# Designing a minibinder against DinB

The target is the bacterial damage-inducible protein DinB. Its binding site is mostly helical, with leucines and a methionine-bearing loop lying among charged side chains.

Target sequence: MNTEHFPDYYKNYVQNVPEGHPLDLLDYSLKELLSALMMITEDEASKGYAPGKWSIKDILQHLIDTERIFTYRALAFARGEGQELPGYDHDSYANNAMANYRSLKLLLEELKRLRVCTKDLFASFSEEMLQRKGVANGQTVSVEQLHYIIVGHELHHLKVINEKYEFKYKR

Starting binder, 68 residues: SLRLEDLSRADLREGMALAFLDGEDEGRRAIRRVVRRAAGLDDNDDGPEDDDLIDQIIAVREAYLRSQ

The predicted pose of the binder on its target:
Amino acid sequence: MNTEHFPDYYKNYVQNVPEGHPLDLLDYSLKELLSALMMITEDEASKGYAPGKWSIKDILQHLIDTERIFTYRALAFARGEGQELPGYDHDSYANNAMANYRSLKLLLEELKRLRVCTKDLFASFSEEMLQRKGVANGQTVSVEQLHYIIVGHELHHLKVINEKYEFKYKR
Amino acid sequence: SLRLEDLSRADLREGMALAFLDGEDEGRRAIRRVVRRAAGLDDNDDGPEDDDLIDQIIAVREAYLRSQ
């Protein structure tokens, strides 16, 4: 998609987002991610592709955490929040989440349920609310841009999974 | 008619993902679109219902989730 109006910080995420309605794109990206993860084992889900790299469970937890944070930002800006919202340290969150102690099935179910809530939130916004902007982590973004950023962030991690992670079903 | 073993691994995993994401009726319709695409059909073609294959895809997903 055209990324010219996005902050530079997010352009690498959104450049991979296809054309489409944002609500349809949320369904698309989740379906693509789950298609890539169907048939992996718990052992495969608990390992990174190299020492020091996130496991699949770490990535799933990060996607869940980040979607919650981005939807909070979208909610706040749609409600006219005037204060700058902080960033967060995603490495610190991943380290403290201990995602490998969670089951793969429960992580996938949480992401599915969260996505329903995300879609309901964005569907509730008027066209005027979608155009509202705020500042988070030093970046000025609109509510609508956050919608595409959620999709783009998920597709970015899917690309990493497809390119770097080896699963038995790929053989 | 298309059989489970005739599906590519990618099409099988997409069907499993759709079975996971959608309720029973929505999931079956979405899986049917995958099956028809794999068979070279579109949604408007008059073809077999594919219900047996759809049931098999759902069963593969259920077995996979039980093993986790």

The binder meets this site mainly through helix 1 and the end of helix 3. All structures and outcomes here are computed, not measured in a laboratory.

## Trial 1: Q68M

Problem: If built, would the Q68M variant beat the starting design at binding DinB?

Solution: Most likely, yes, and it becomes the current lead. The binder's terminal Gln68 hydrogen-bonds to the backbone of target Glu42, whereas methionine rests against Leu104 and Lys105. Their hydrocarbon portions plausibly suit a flexible, nonpolar partner.

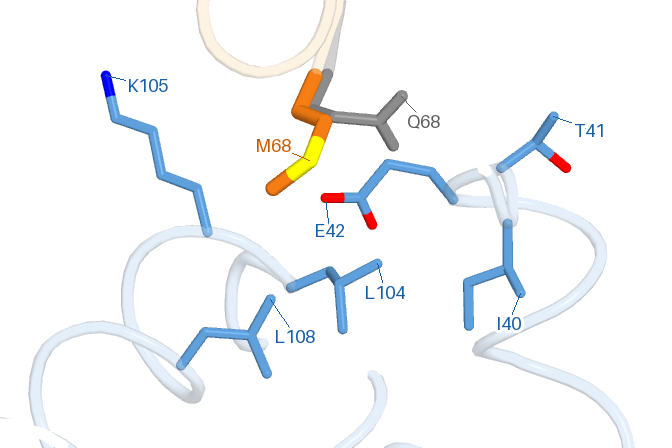
Q68M near target Glu42, Leu104 and Lys105, with the old side chain gray, the new one orange and target residues blue. Throughout, dashed lines are the polar contacts of just the one model drawn; the text follows the consensus of the predictions, so the two can differ.

## Trial 2: L21M

Problem: How does L21M affect complex formation?

Solution: Complex formation is predicted to be favoured, so the edit is kept. In helix 1, both side chains touch target Leu30, Lys31 and Leu34, but methionine trades Lys112 for Asp27. Its unbranched chain may follow the target helix more closely.

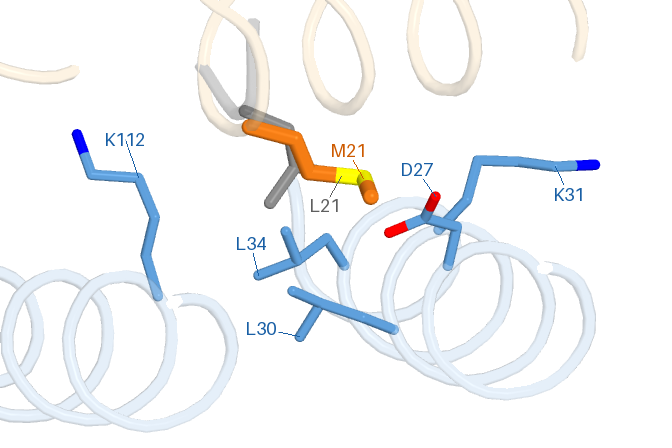
L21M with target Asp27, Leu30, Lys31, Leu34 and Lys112.

## Trial 3: M21S

Problem: Does the M21S variant gain or lose affinity compared with the current lead?

Solution: It loses much of its predicted affinity, and Met21 stays. The variant cannot be placed reliably on DinB. Small, polar serine probably cannot replace methionine's packing around target Leu30 and Leu34.

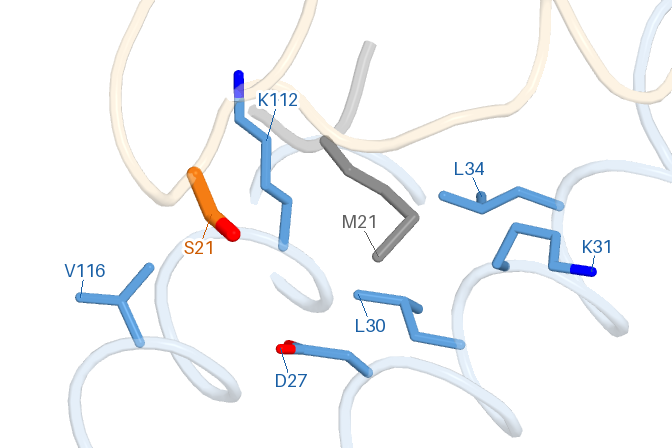
M21S laid onto the current lead's pose, near target Leu30, Lys31 and Leu34.

## Trial 4: L65P

Problem: Would the L65P variant bind better than the current lead?

Solution: Probably not; it is expected to fall far short, so Leu65 remains. Both residues touch target Lys105, and binder Leu12 even gains contact with target Met39, so the contacts do not explain the loss. Proline, lacking a backbone amide hydrogen, may distort helix 3.

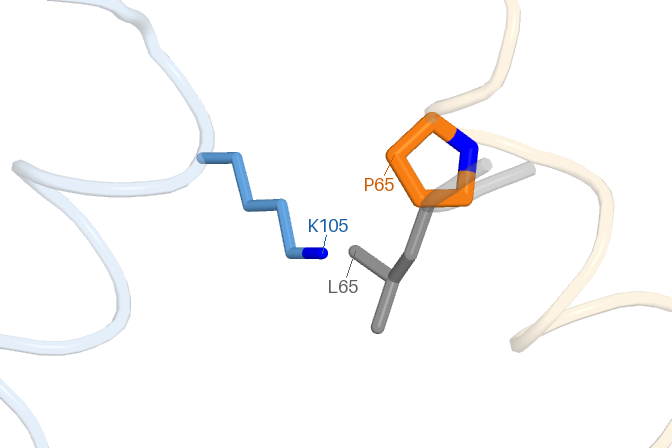
L65P beside target Lys105.

## Trial 5: M16F

Problem: What does M16F do to complex formation?

Solution: It is predicted to be strongly disfavoured, and Met16 stays. Either side chain reaches from helix 1 to target Met38 and Met39. The unchanged partners leave the cause open, though a rigid ring may fit this loop less comfortably than a pliable chain.

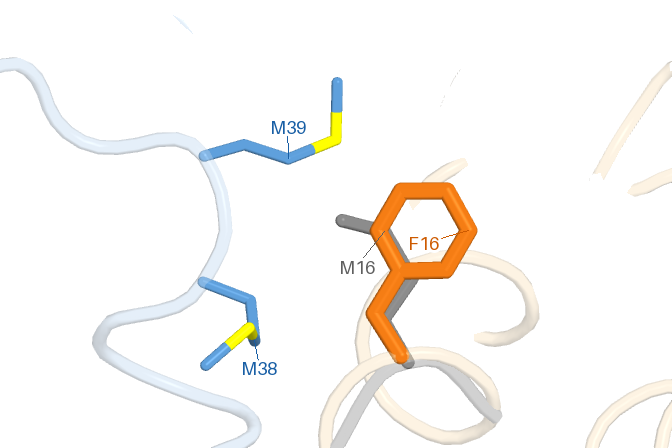
M16F with target Met38 and Met39.

## Trial 6: F20W

Problem: Does F20W raise or lower affinity relative to the current lead?

Solution: It lowers computed affinity and is dropped. In helix 1, both rings touch target Leu108, Glu109 and Lys112, and the binder's backbone hydrogen bond to Lys112 persists. Tryptophan, however, exchanges target Leu34 for Met38, suggesting that the smaller ring sits better between the leucines.

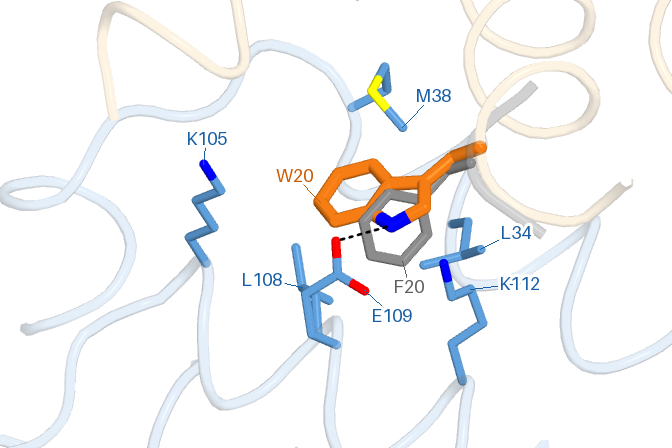
F20W among target Leu34, Met38, Leu108, Glu109 and Lys112.

## Trial 7: M21Y

Problem: If made, would the M21Y variant outdo the current lead?

Solution: Probably not; its modelled binding is far weaker, so Met21 is retained. No dependable bound arrangement emerges. Tyrosine may be too bulky and rigid for the surface that methionine covers from target Asp27 to Leu34.

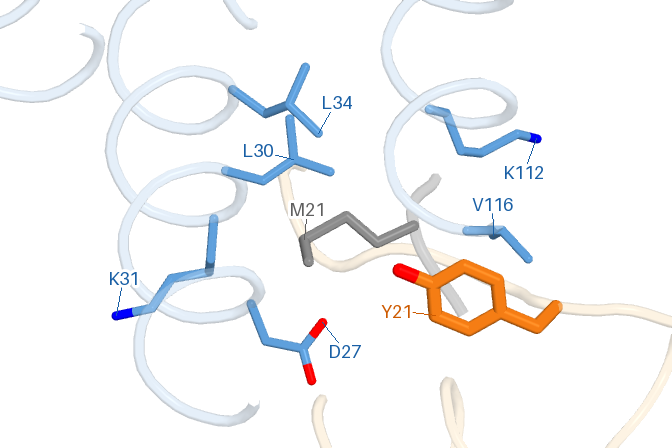
M21Y laid onto the current lead's pose, near target Asp27, Leu30 and Leu34.

## Trial 8: M68W

Problem: How does complex formation respond to M68W?

Solution: It is predicted to be heavily disfavoured, and Met68 stays. The variant's placement is too uncertain to assign contacts. Tryptophan's broad ring may not fit where methionine meets target Leu104 and Lys105.

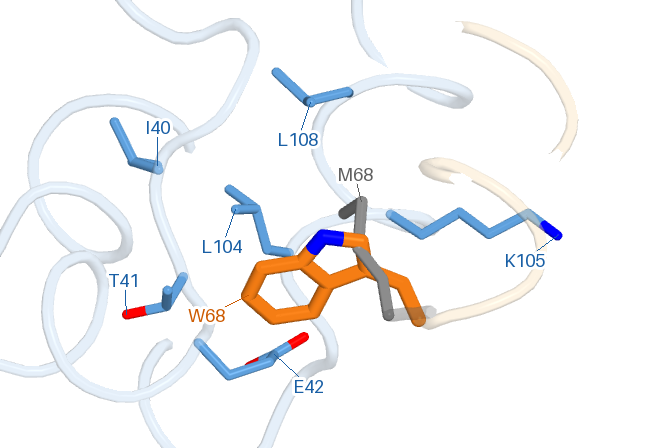
M68W laid onto the current lead's pose, near target Leu104 and Lys105.

## Trial 9: R13M

Problem: Is affinity gained or lost with R13M?

Solution: Predicted affinity falls sharply, so the current lead keeps Arg13. This helix 1 arginine hydrogen-bonds to the backbone of target Ser35 and lies against Met38, Met39 and Tyr169. Methionine touches target Ser35, Met38, Met39 and Arg171 but cannot donate that bond, a likely source of the loss. New contacts from binder Arg9 to target Tyr169 and Lys170 do not compensate.

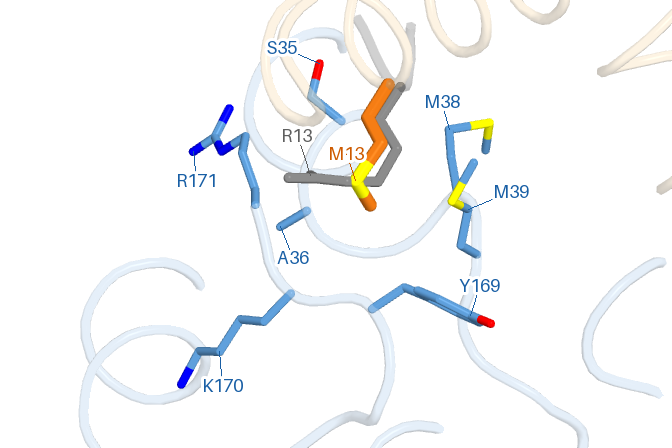
R13M with target Ser35, Met38, Met39, Tyr169 and Arg171.

## Trial 10: D22Y

Problem: Would the D22Y variant beat the current lead at binding DinB?

Solution: Most likely, yes, and the edit is carried forward. Asp22, in a binder loop, has no lasting partner on the target, while tyrosine leans on target Asp27 and hydrogen-bonds to it. Binder Leu12 also picks up target Met39. Removing a negative charge near Asp27 may help too.

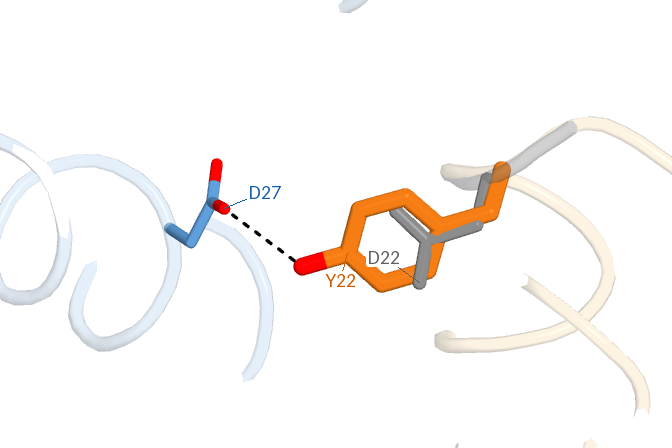
D22Y beside target Asp27.

## Trial 11: M21L

Problem: What effect does M21L have on complex formation?

Solution: Complex formation is predicted to be disfavoured, so Met21 remains. Leucine regains target Lys112 but gives up Asp27, and binder Tyr22 loses its hold on Asp27 as well. A new hydrogen bond from binder Arg9 to the backbone of target Tyr169 does not offset this. Methionine may help position its neighbour.

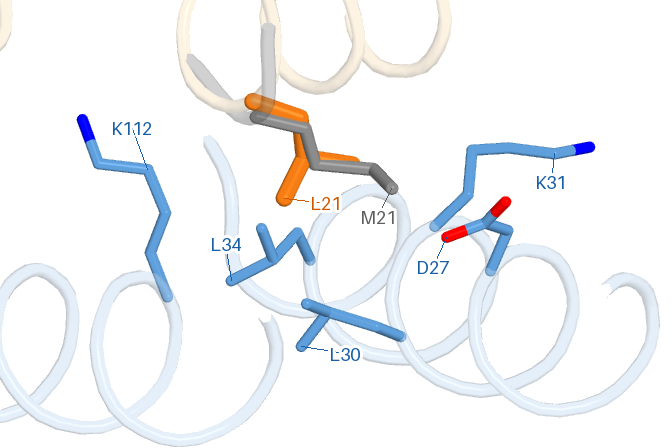
M21L with target Asp27, Leu30, Lys31, Leu34 and Lys112.

## Trial 12: Y64W

Problem: Does the Y64W variant gain or lose affinity against the current lead?

Solution: Neither; predicted affinity is about the same, and Tyr64 stays. From helix 3, both rings cover target Met38 and Met39 and hydrogen-bond to the Ile40 backbone, which may be what matters most. Other packing shifts from target Ile40 to Leu108, and binder Leu12 leaves target Met39.

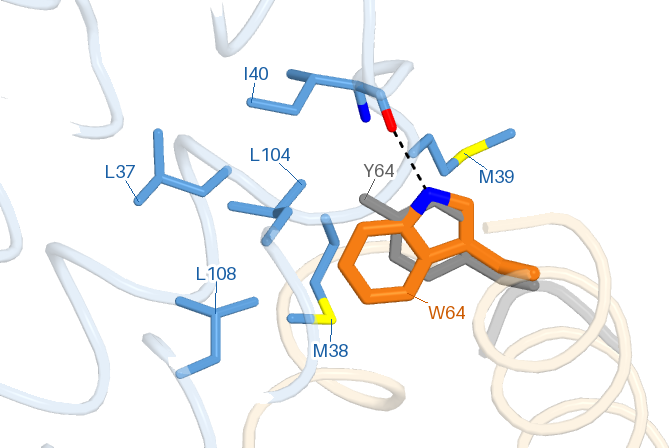
Y64W with target Met38, Met39, Ile40 and Leu108.

## Trial 13: R13K

Problem: If built, would the R13K variant surpass the current lead?

Solution: Probably not; they are predicted to be about even, so Arg13 remains. Lysine still lies against target Met38 and Met39, and replaces the Ser35 hydrogen bond with bonds to the backbones of Ala36, Met38 and Tyr169. Binder Arg9 also touches target Tyr169. Either long, positive hydrogen-bond donor appears to serve.

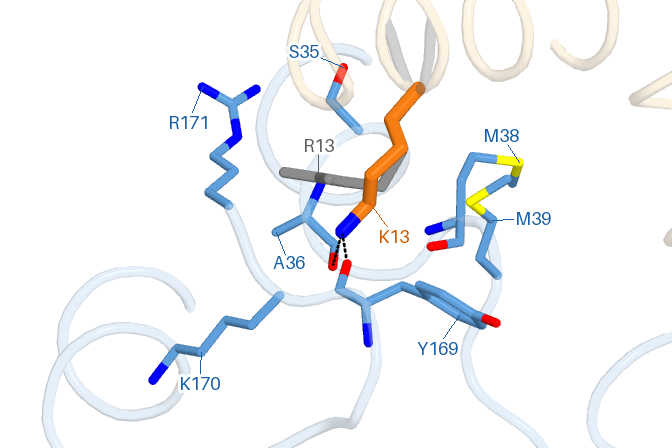
R13K with target Ser35, Ala36, Met38, Met39 and Tyr169.

## Trial 14: M68Y

Problem: How does M68Y affect complex formation?

Solution: It is predicted to be disfavoured, and Met68 is retained. Tyrosine hydrogen-bonds to the backbone of target Ile40 and touches Thr41, Glu42 and Leu104, but loses Lys105. Binder Tyr64 adds a bond to the backbone of target Met39. Methionine's fit seems to be worth more than these polar contacts.

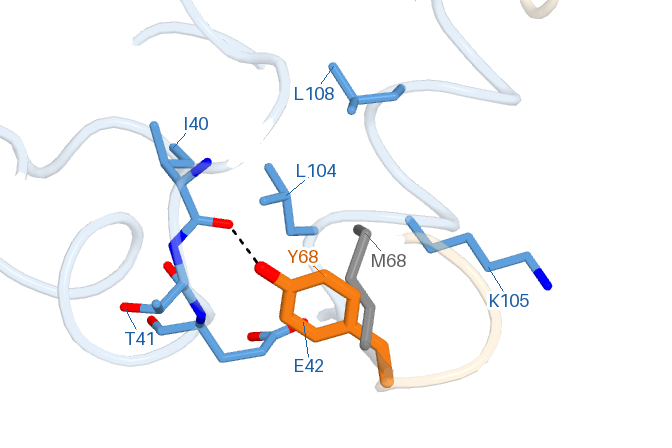
M68Y with target Ile40, Thr41, Glu42, Leu104 and Lys105.

## Trial 15: R13L

Problem: Does R13L strengthen or weaken binding relative to the current lead?

Solution: It weakens predicted binding and is set aside. Leucine touches target Ser35, Met39 and Tyr169 but loses Met38 and the Ser35 hydrogen bond. Binder Arg9 gains target Tyr169, while binder Leu12 loses target Met39. As with methionine, nonpolar packing seems a poor substitute for a charged donor.

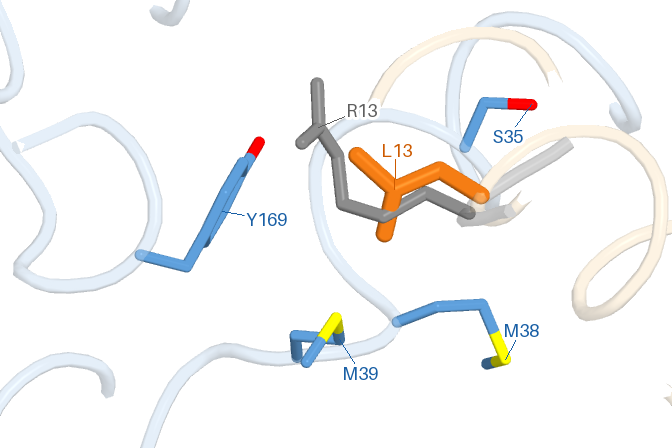
R13L with target Ser35, Met38, Met39 and Tyr169.

## Trial 16: L65M

Problem: Would the L65M variant bind better than the current lead?

Solution: Probably not; they are expected to be roughly level, so Leu65 stays. Methionine settles against target Lys105, which leucine only grazes, while binder Leu12 loses target Met39. These changes may cancel, or both may matter little.

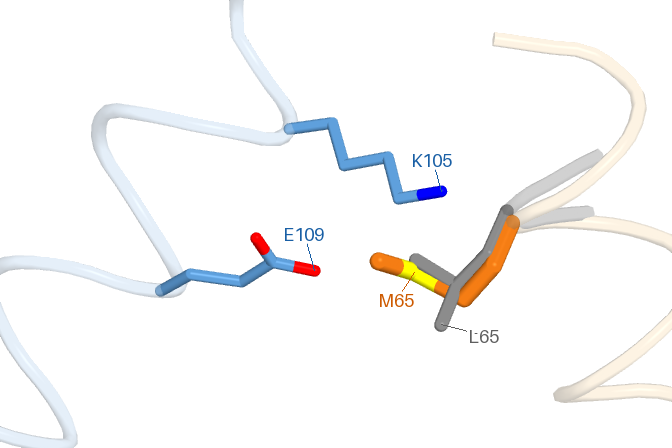
L65M with target Lys105 and Glu109.

## The design with Q68M, L21M and D22Y

The best design overall carries these three edits and is predicted to bind far better than the start, with a confidently modelled interface.

Final sequence: SLRLEDLSRADLREGMALAFMYGEDEGRRAIRRVVRRAAGLDDNDDGPEDDDLIDQIIAVREAYLRSM

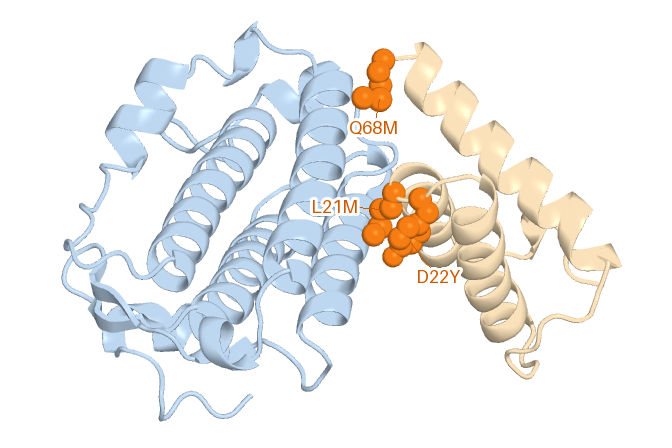
The whole final complex, with DinB pale blue, the binder pale orange and side chains that differ from the start as orange spheres.

## What DinB wants from a binder

The predictions favour close nonpolar packing from binder helix 1: flexible Met16 on target Met38 and Met39, Phe20 between target Leu34 and Leu108, and Met21 along target Leu30 and Leu34. At the binder's terminus, they favour methionine against target Leu104 and Lys105.

Hydrogen bonds complement this packing. Binder position 13 does best with arginine or lysine reaching the target backbone, position 22 with tyrosine at target Asp27, and position 64 with tyrosine or tryptophan bonding to the backbone of target Ile40.

On the binder, the predictions argue against the aromatic replacements tried at 16, 21 and 68, tryptophan at 20, serine or leucine at 21, nonpolar side chains at 13, and proline at 65.